# Designing a helical minibinder against an acyl carrier protein

The surface covered by the binder lay along one helix of the target, an acyl carrier protein from Gammaproteobacteria, and extended onto the neighbouring loops. It combined exposed hydrophobic side chains with several acidic ones. The binder, a minibinder of 85 residues, faced it with its first and third helices.

Target sequence: MNTVHEAKIKQIVAKVLGVNAEEIRNHENFVEAYGADSMSGIEILAGIEGAFQVRVDEAYLPQIISVDSILGFIHETLPAAECA

Starting binder sequence: SEGEEEYFARKLAEFRRRLRGAAEEPDPRKVRGIIDEVREALEEVQRELRELERRDPRLGRRLMEKFESSVRELELMLKLLEAQQ

Predicted complex (target, then binder):
């Protein structure tokens, strides 16, 4: 379950940041590791909304800093995904 | 339909470039101007998509679905920039 969500998140992040999904490490800060800028979080958020079919409150933008942080907030907001 | 798809894609890409530029712009009056112009232009593009849906529902729905994520992204960028004003 987490592995499927992880893969989807990595594909989104890789597309936004212009990096290979395989080089993304879950704990790494996007700004420090991959050169993300202030708009990258918005692009990633929008991609997550499309991929997971959810609306994400923009108050969660500060949590768009690593794959781990995204996984954490997805887990908080998508309880139905655990049932699959 | 190819021309319409390319038209909308080009407009949304232009808005994105302008908003990214606004995020780096130090003059708050210039930032306000870009925000206002892009907001109005984005609303116009959304109206154009709805009008297309009325004339050609299959094409209009396809383009609305195709660009849904881009429109959402631009709306969030506008909100972020506006909150910084």
């Amino acid at each position: 379950m987490n592995t499927v969500h992880e893969a989807k998140i990595k594909q989104i992040v890789a597309k936004v940041l212009g990096v290979n999904a395989e080089e993304i490490r879950n704990h790494e800060n996007f700004v420090e590791a991959y050169g993300a800028d202030s708009m990258s979080g918005i692009e990633i958020l929008a991609g997550i909304e499309g991929a997971f079919q959810v609306r994400v409150d923009e108050a969660y933008l500060p949590q768009i800093i690593s794959v781990d942080s995204i996984l954490g907030f997805i887990h908080e907001t998508l309880p139905a995904a655990e049932c699959a | 339909s190819e021309g319409e798809e390319e038209y909308f894609a080009r407009k949304l890409a232009e808005f994105r470039r302008r908003l990214r530029g606004a995020a780096e712009e130090p003059d708050p009056r210039k930032v306000r101007g870009i925000i206002d112009e892009v907001r109005e232009a984005l609303e116009e593009v959304q109206r154009e998509l709805r009008e297309l849906e009325r004339r050609d529902p299959r094409l209009g729905r396809r383009l609305m679905e195709k660009f849904e994520s881009s429109v959402r992204e631009l709306e969030l960028m506008l909100k972020l920039l506006e909150a910084q004003q």

All structures and binding outcomes described here were computed, not measured. Each design was made from, and compared with, the best one so far, called the baseline. Replacements always refer to the binder.

## 1. Design M77F

M77F, in the third helix, left predicted affinity essentially unchanged. Met77 had rested against the target's Met39, Ile42 and Glu43, whereas phenylalanine touched only the hydrophobic pair. The binder's Glu73 and Lys79 gained packing while its Leu80 and Leu81 lost it, so gains and losses may have cancelled. The starting design remained the baseline.

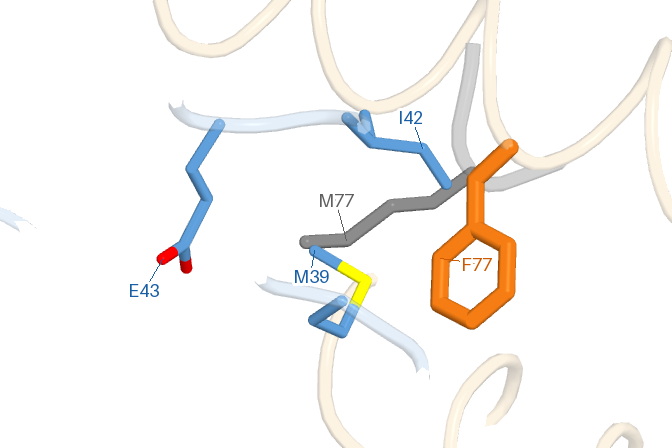
M77F beside target Met39, Ile42 and Glu43, with the old side chain in gray, the new one in orange and target residues in blue. Throughout, dashed lines are the polar contacts of just the one model drawn; the text follows the consensus of the predictions, so the two can differ.

## 2. Design R20D

With R20D, in the first helix, the design came out behind in the prediction. Arg20 had formed salt bridges with the target's Asp37 and Glu43 and lain against Met39. No reliable binding mode emerged with aspartate, probably because a short, negative side chain replaced attraction to these carboxylates with repulsion. Arg20 was kept.

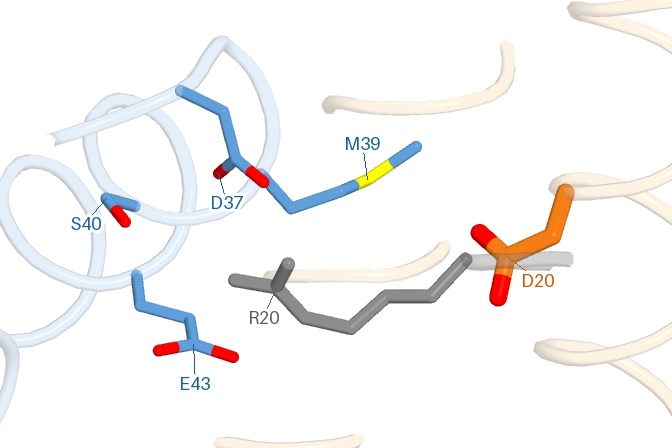
R20D with target Asp37, Met39, Ser40 and Glu43.

## 3. Design R16K and M77F

Together, R16K and M77F were predicted to stabilize the complex. Arg16 had paired with the target's Glu43, while Lys16 lay against Met39 instead. Phe77 again covered Met39 and Ile42. Since M77F alone had been neutral, the lysine appeared to make the difference, at least alongside phenylalanine, perhaps by adding nonpolar contact while keeping a positive charge near the acidic surface. This design became the baseline.

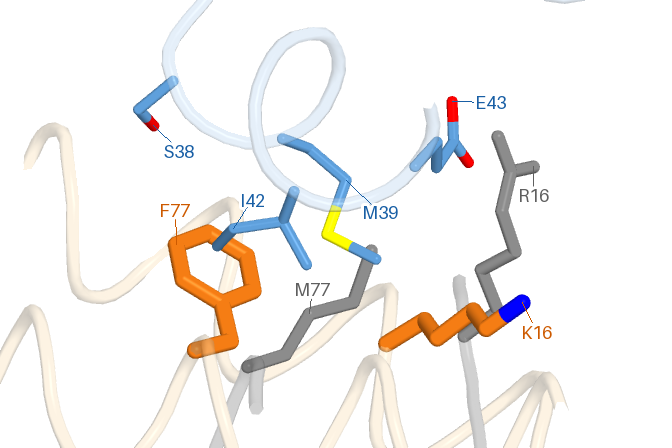
R16K and M77F with target Ser38, Met39, Ile42 and Glu43.

## 4. Design K79L and L80F

The predicted effect of K79L with L80F, both late in the third helix, was negligible. Leu79 still touched the target's Glu58 but could not form lysine's salt bridge. Leu80 had only grazed Ser38 and Ile42, whereas the larger Phe80 settled against Ser38 and Leu61. New packing may have offset the lost charge pair, and neither replacement was retained.

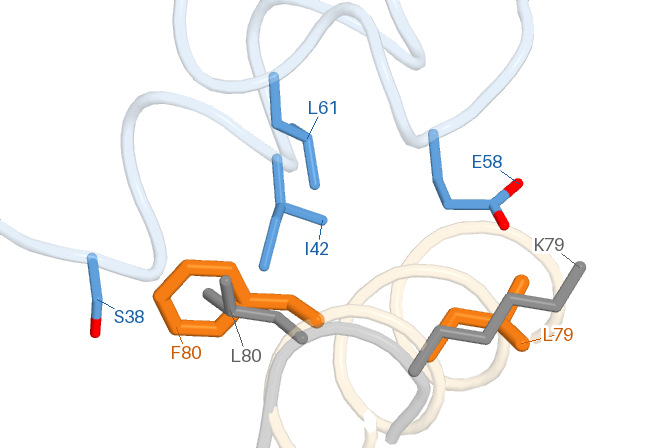
K79L and L80F with target Ser38, Ile42, Glu58 and Leu61.

## 5. Design E68Q and F77Y

Combining E68Q and F77Y in the third helix gave a design level with the baseline in the prediction. Glu68 had just brushed the target's Arg55, and glutamine found no lasting partner. Tyr77 preserved the ring's contact with Met39 and Ile42 and added a hydrogen bond to Ser38. An exposed hydroxyl can bond equally well to water, which may explain the lack of benefit. The baseline stood.

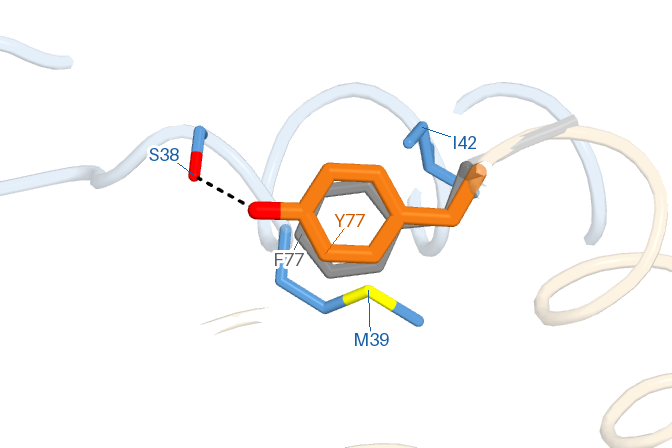
F77Y with target Ser38, Met39 and Ile42.

## 6. Design K16P and L76V

K16P and L76V were expected to reduce affinity sharply. Lys16 had touched the target's Met39, and Leu76, in the third helix, had fitted against Ile42, Leu45 and Glu58. The variant could not be placed with confidence. Proline tends to disrupt the middle of a helix, and valine is shorter and less helix-friendly than leucine, so either could have been responsible. Both were discarded.

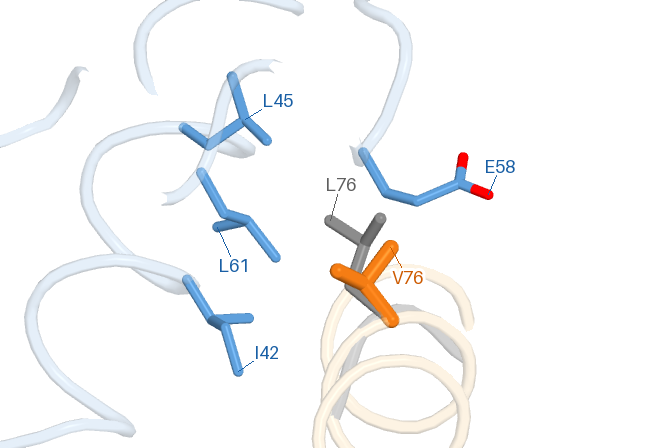
L76V, laid onto the earlier design's pose, with target Ile42, Leu45, Glu58 and Leu61.

## 7. Design E68R

E68R made no appreciable difference to predicted binding. The faint contact between Glu68 and the target's Arg55 disappeared, and arginine formed no steady one of its own. Tolerance of a full charge reversal suggested that this position lay outside the working interface. The baseline was unchanged.

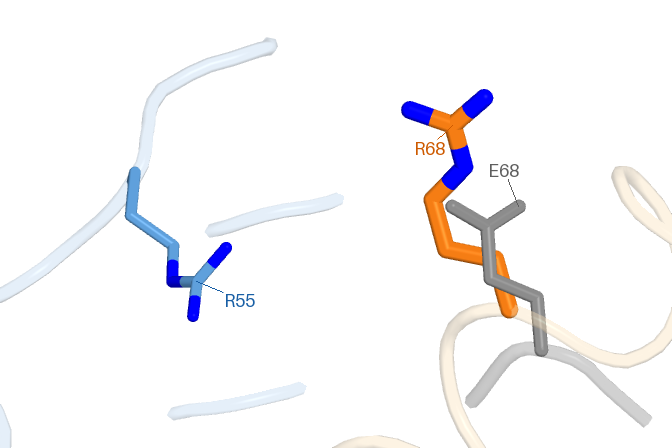
E68R with target Arg55.

## 8. Design S69I

For S69I, in the third helix, the predicted effect was neutral. Serine and isoleucine alike only skimmed the target's Ala46. A hydrophobic side chain helps mainly when it becomes buried, and this one apparently stayed too far from the target. Ser69 was kept.

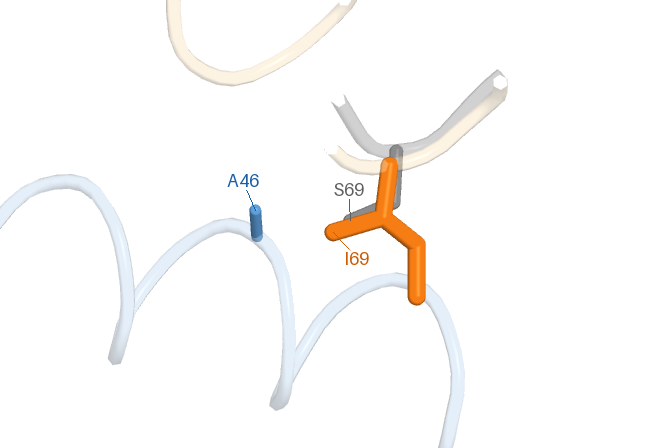
S69I with target Ala46.

## 9. Design K16G and K79R

The pair K16G and K79R came out far behind in the prediction. Lys16 had contacted the target's Met39 and Lys79 had formed a salt bridge with Glu58, but the variant had no well-defined placement. Arginine conserves the charge at position 79, whereas glycine removes the side chain at 16 and loosens a helix. Glycine was thus the likelier cause, although it was not tested alone. Neither was carried forward.

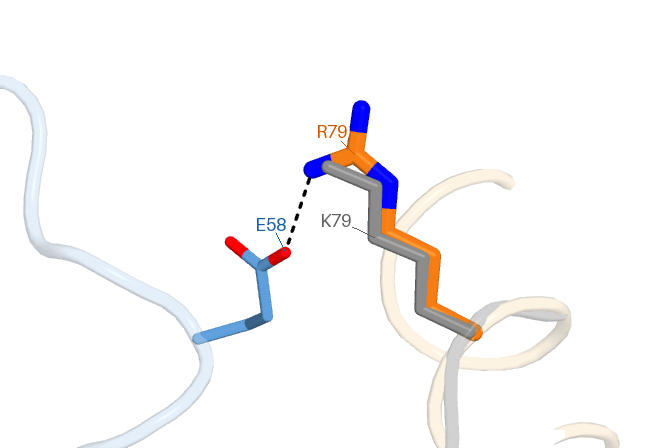
K79R with target Glu58.

## 10. Design M64R and F77M

Introducing M64R and F77M into the third helix neither raised nor lowered expected affinity to any clear degree. Position 64 had no steady target contact with either residue. Met77 reached the target's Glu43 as well as Met39 and Ile42, and the binder's Leu80 and Leu81 gained packing while Lys16 and Glu73 lost some. Methionine and phenylalanine again seemed comparable, and the baseline was retained.

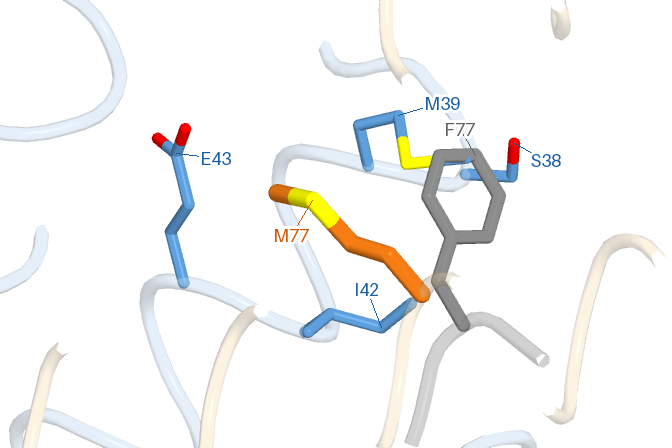
F77M with target Ser38, Met39, Ile42 and Glu43.

## 11. Design E73R and F77M

E73R with F77M was predicted to destabilize the complex. Glu73, in the third helix, had pressed against the target's Ile42, Glu43 and Ala46, close to the like charge of Glu43. An opposite charge might seem ideal there, yet no dependable arrangement was found. Because Met77 had been tolerated in design 10, suspicion fell on Arg73, possibly too bulky for this site. The pair was dropped.

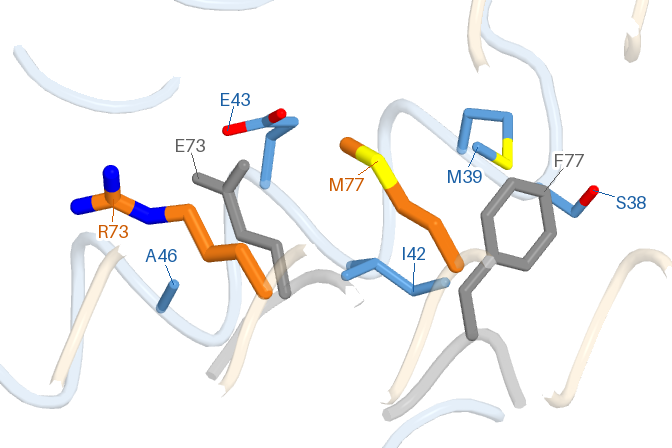
E73R and F77M with target Ser38, Met39, Ile42, Glu43 and Ala46.

## 12. Design L76Y

The predicted effect of L76Y was negative. Leucine had nestled against the target's Ile42, Leu45 and Glu58, while the tyrosine variant's position on the target remained uncertain. A large, rigid ring with a polar tip probably fitted poorly where a compact aliphatic group had sat. Leu76 stayed.

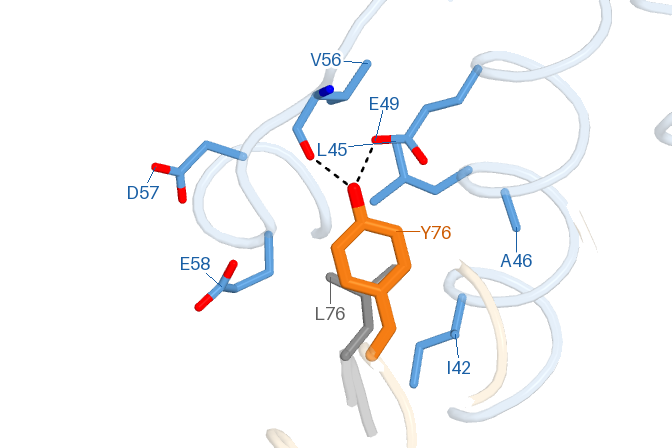
L76Y with target Ile42, Leu45, Ala46, Glu49, Val56, Asp57 and Glu58.

## 13. Design E73A

E73A was expected to enhance affinity. Alanine still touched the target's Ile42 and Glu43, without setting a second negative charge beside the latter. The binder's Ser69 and Arg72 now packed against Ala46, although Leu76 lost contact with Glu58. Together with design 11, this suggested that the site preferred a small, neutral residue that let the helices sit close. This design became the baseline.

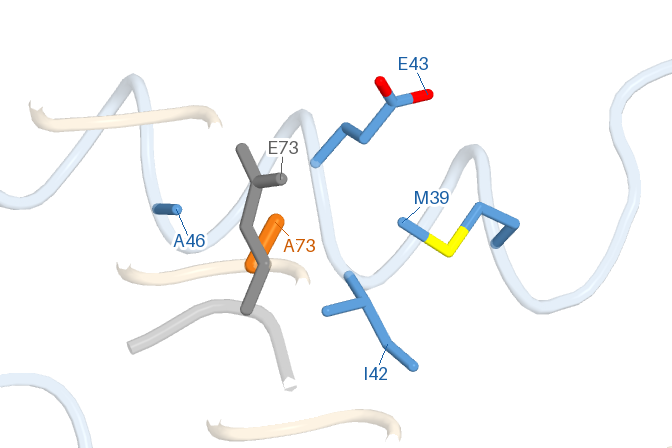
E73A with target Met39, Ile42, Glu43 and Ala46.

## 14. Design E4P and E68R

With E4P, at the start of the first helix, and E68R, the design came out far ahead in the prediction. Neither position had a steady target contact before or after. Elsewhere, Leu76 gained contact with the target's Ala46 and Asp57, and Phe77 with Ser38. Meanwhile Lys79 lost its salt bridge, and Ser69 and Leu80 lost packing.

These shifts did not explain so large a gain. A less negative binder may have suited the acidic target, and proline is often accommodated in a helix's first turn. However, E68R alone had been neutral on an earlier baseline and E4P was never isolated, so neither could be credited. Both entered the new baseline.

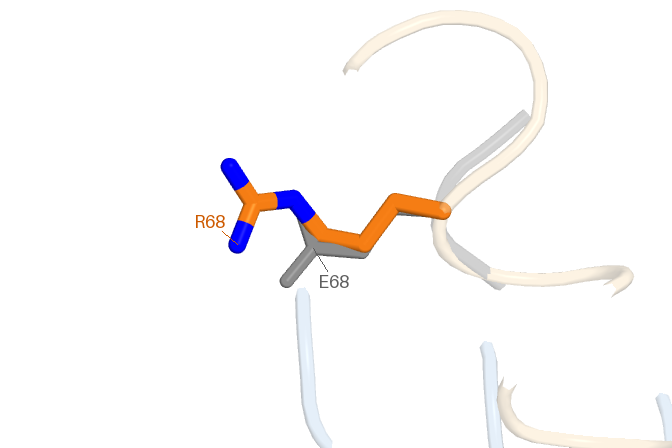
E68R, with no target residue near enough to be drawn.

## 15. Design K16N and F77Q

K16N and F77Q were predicted to destabilize the complex substantially. In this baseline, Lys16 both lay against the target's Met39 and formed a salt bridge with Glu43, whereas asparagine offered only a hydrogen bond to Glu43. Gln77 still touched Met39 and Ile42, though with a polar group, and lost Ser38. The binder's Arg72 also gave up its hydrogen bond to the Val56 backbone, and Leu76 lost packing. Lost charge and poorer hydrophobic cover may both have contributed, outweighing the contacts regained by Lys79 and Leu80. The baseline was kept.

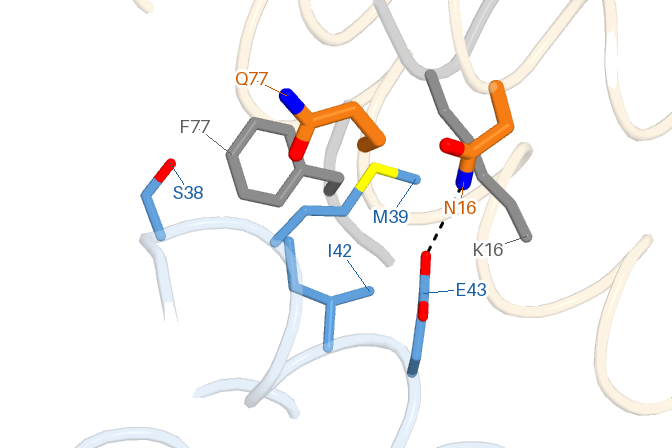
K16N and F77Q with target Ser38, Met39, Ile42 and Glu43.

## 16. Design K16H and S69E

For K16H with S69E, the predicted effect was strongly negative, and no convincing complex was obtained. Histidine is shorter than lysine and mostly uncharged, so it probably could not sustain the contacts with the target's Met39 and Glu43. Glu69 also added negative charge near an acidic surface, where serine had merely grazed Ala46. Their contributions could not be separated, and neither was adopted.

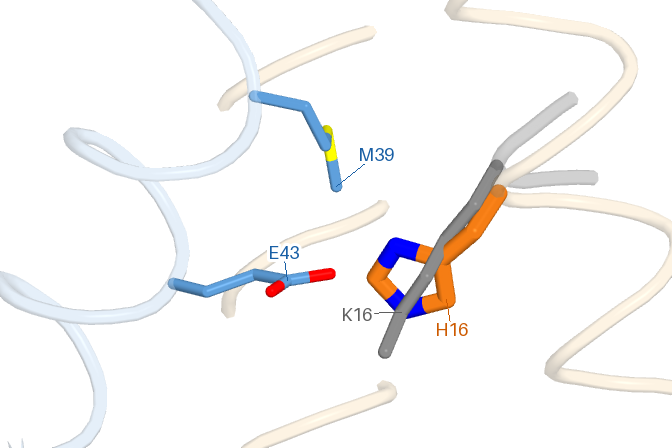
K16H with target Met39 and Glu43.

## The final design and the target's preferences

Design 14 was the best overall, carrying E4P, R16K, E68R, E73A and M77F. It came out far ahead of the starting design in the prediction, with a confidently modelled interface.

Final binder sequence: SEGPEEYFARKLAEFKRRLRGAAEEPDPRKVRGIIDEVREALEEVQRELRELERRDPRLGRRLMEKFRSSVRALELFLKLLEAQQ

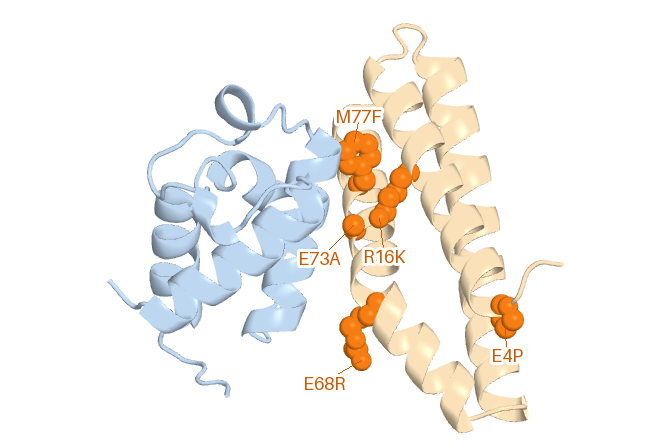
The whole final complex, with the target in pale blue, the binder in pale orange and side chains that differ from the start as orange spheres.

The predictions favored long, positive side chains on the binder's first helix: Lys16 paired with the target's Glu43 and Arg20 with Asp37, and both lay against Met39. On the third helix, they favored hydrophobic cover of the target's Ile42, with a small alanine at 73, leucine at 76, and phenylalanine at 77, where methionine or tyrosine also served. Arg72, never varied, formed a salt bridge with the target's Glu49 and a hydrogen bond to the Val56 backbone. Binder positions 64, 68, 79 and 80 appeared more permissive.

The predictions argued against aspartate at 20 and tyrosine at 76. Less certainly, because these replacements came in pairs, they disfavored giving up the long, positive side chain at 16, and placing glutamate at 69, arginine at 73, valine at 76 or glutamine at 77. Overall, they favored a snug hydrophobic centre bordered by positive charges that reached the target's carboxylates.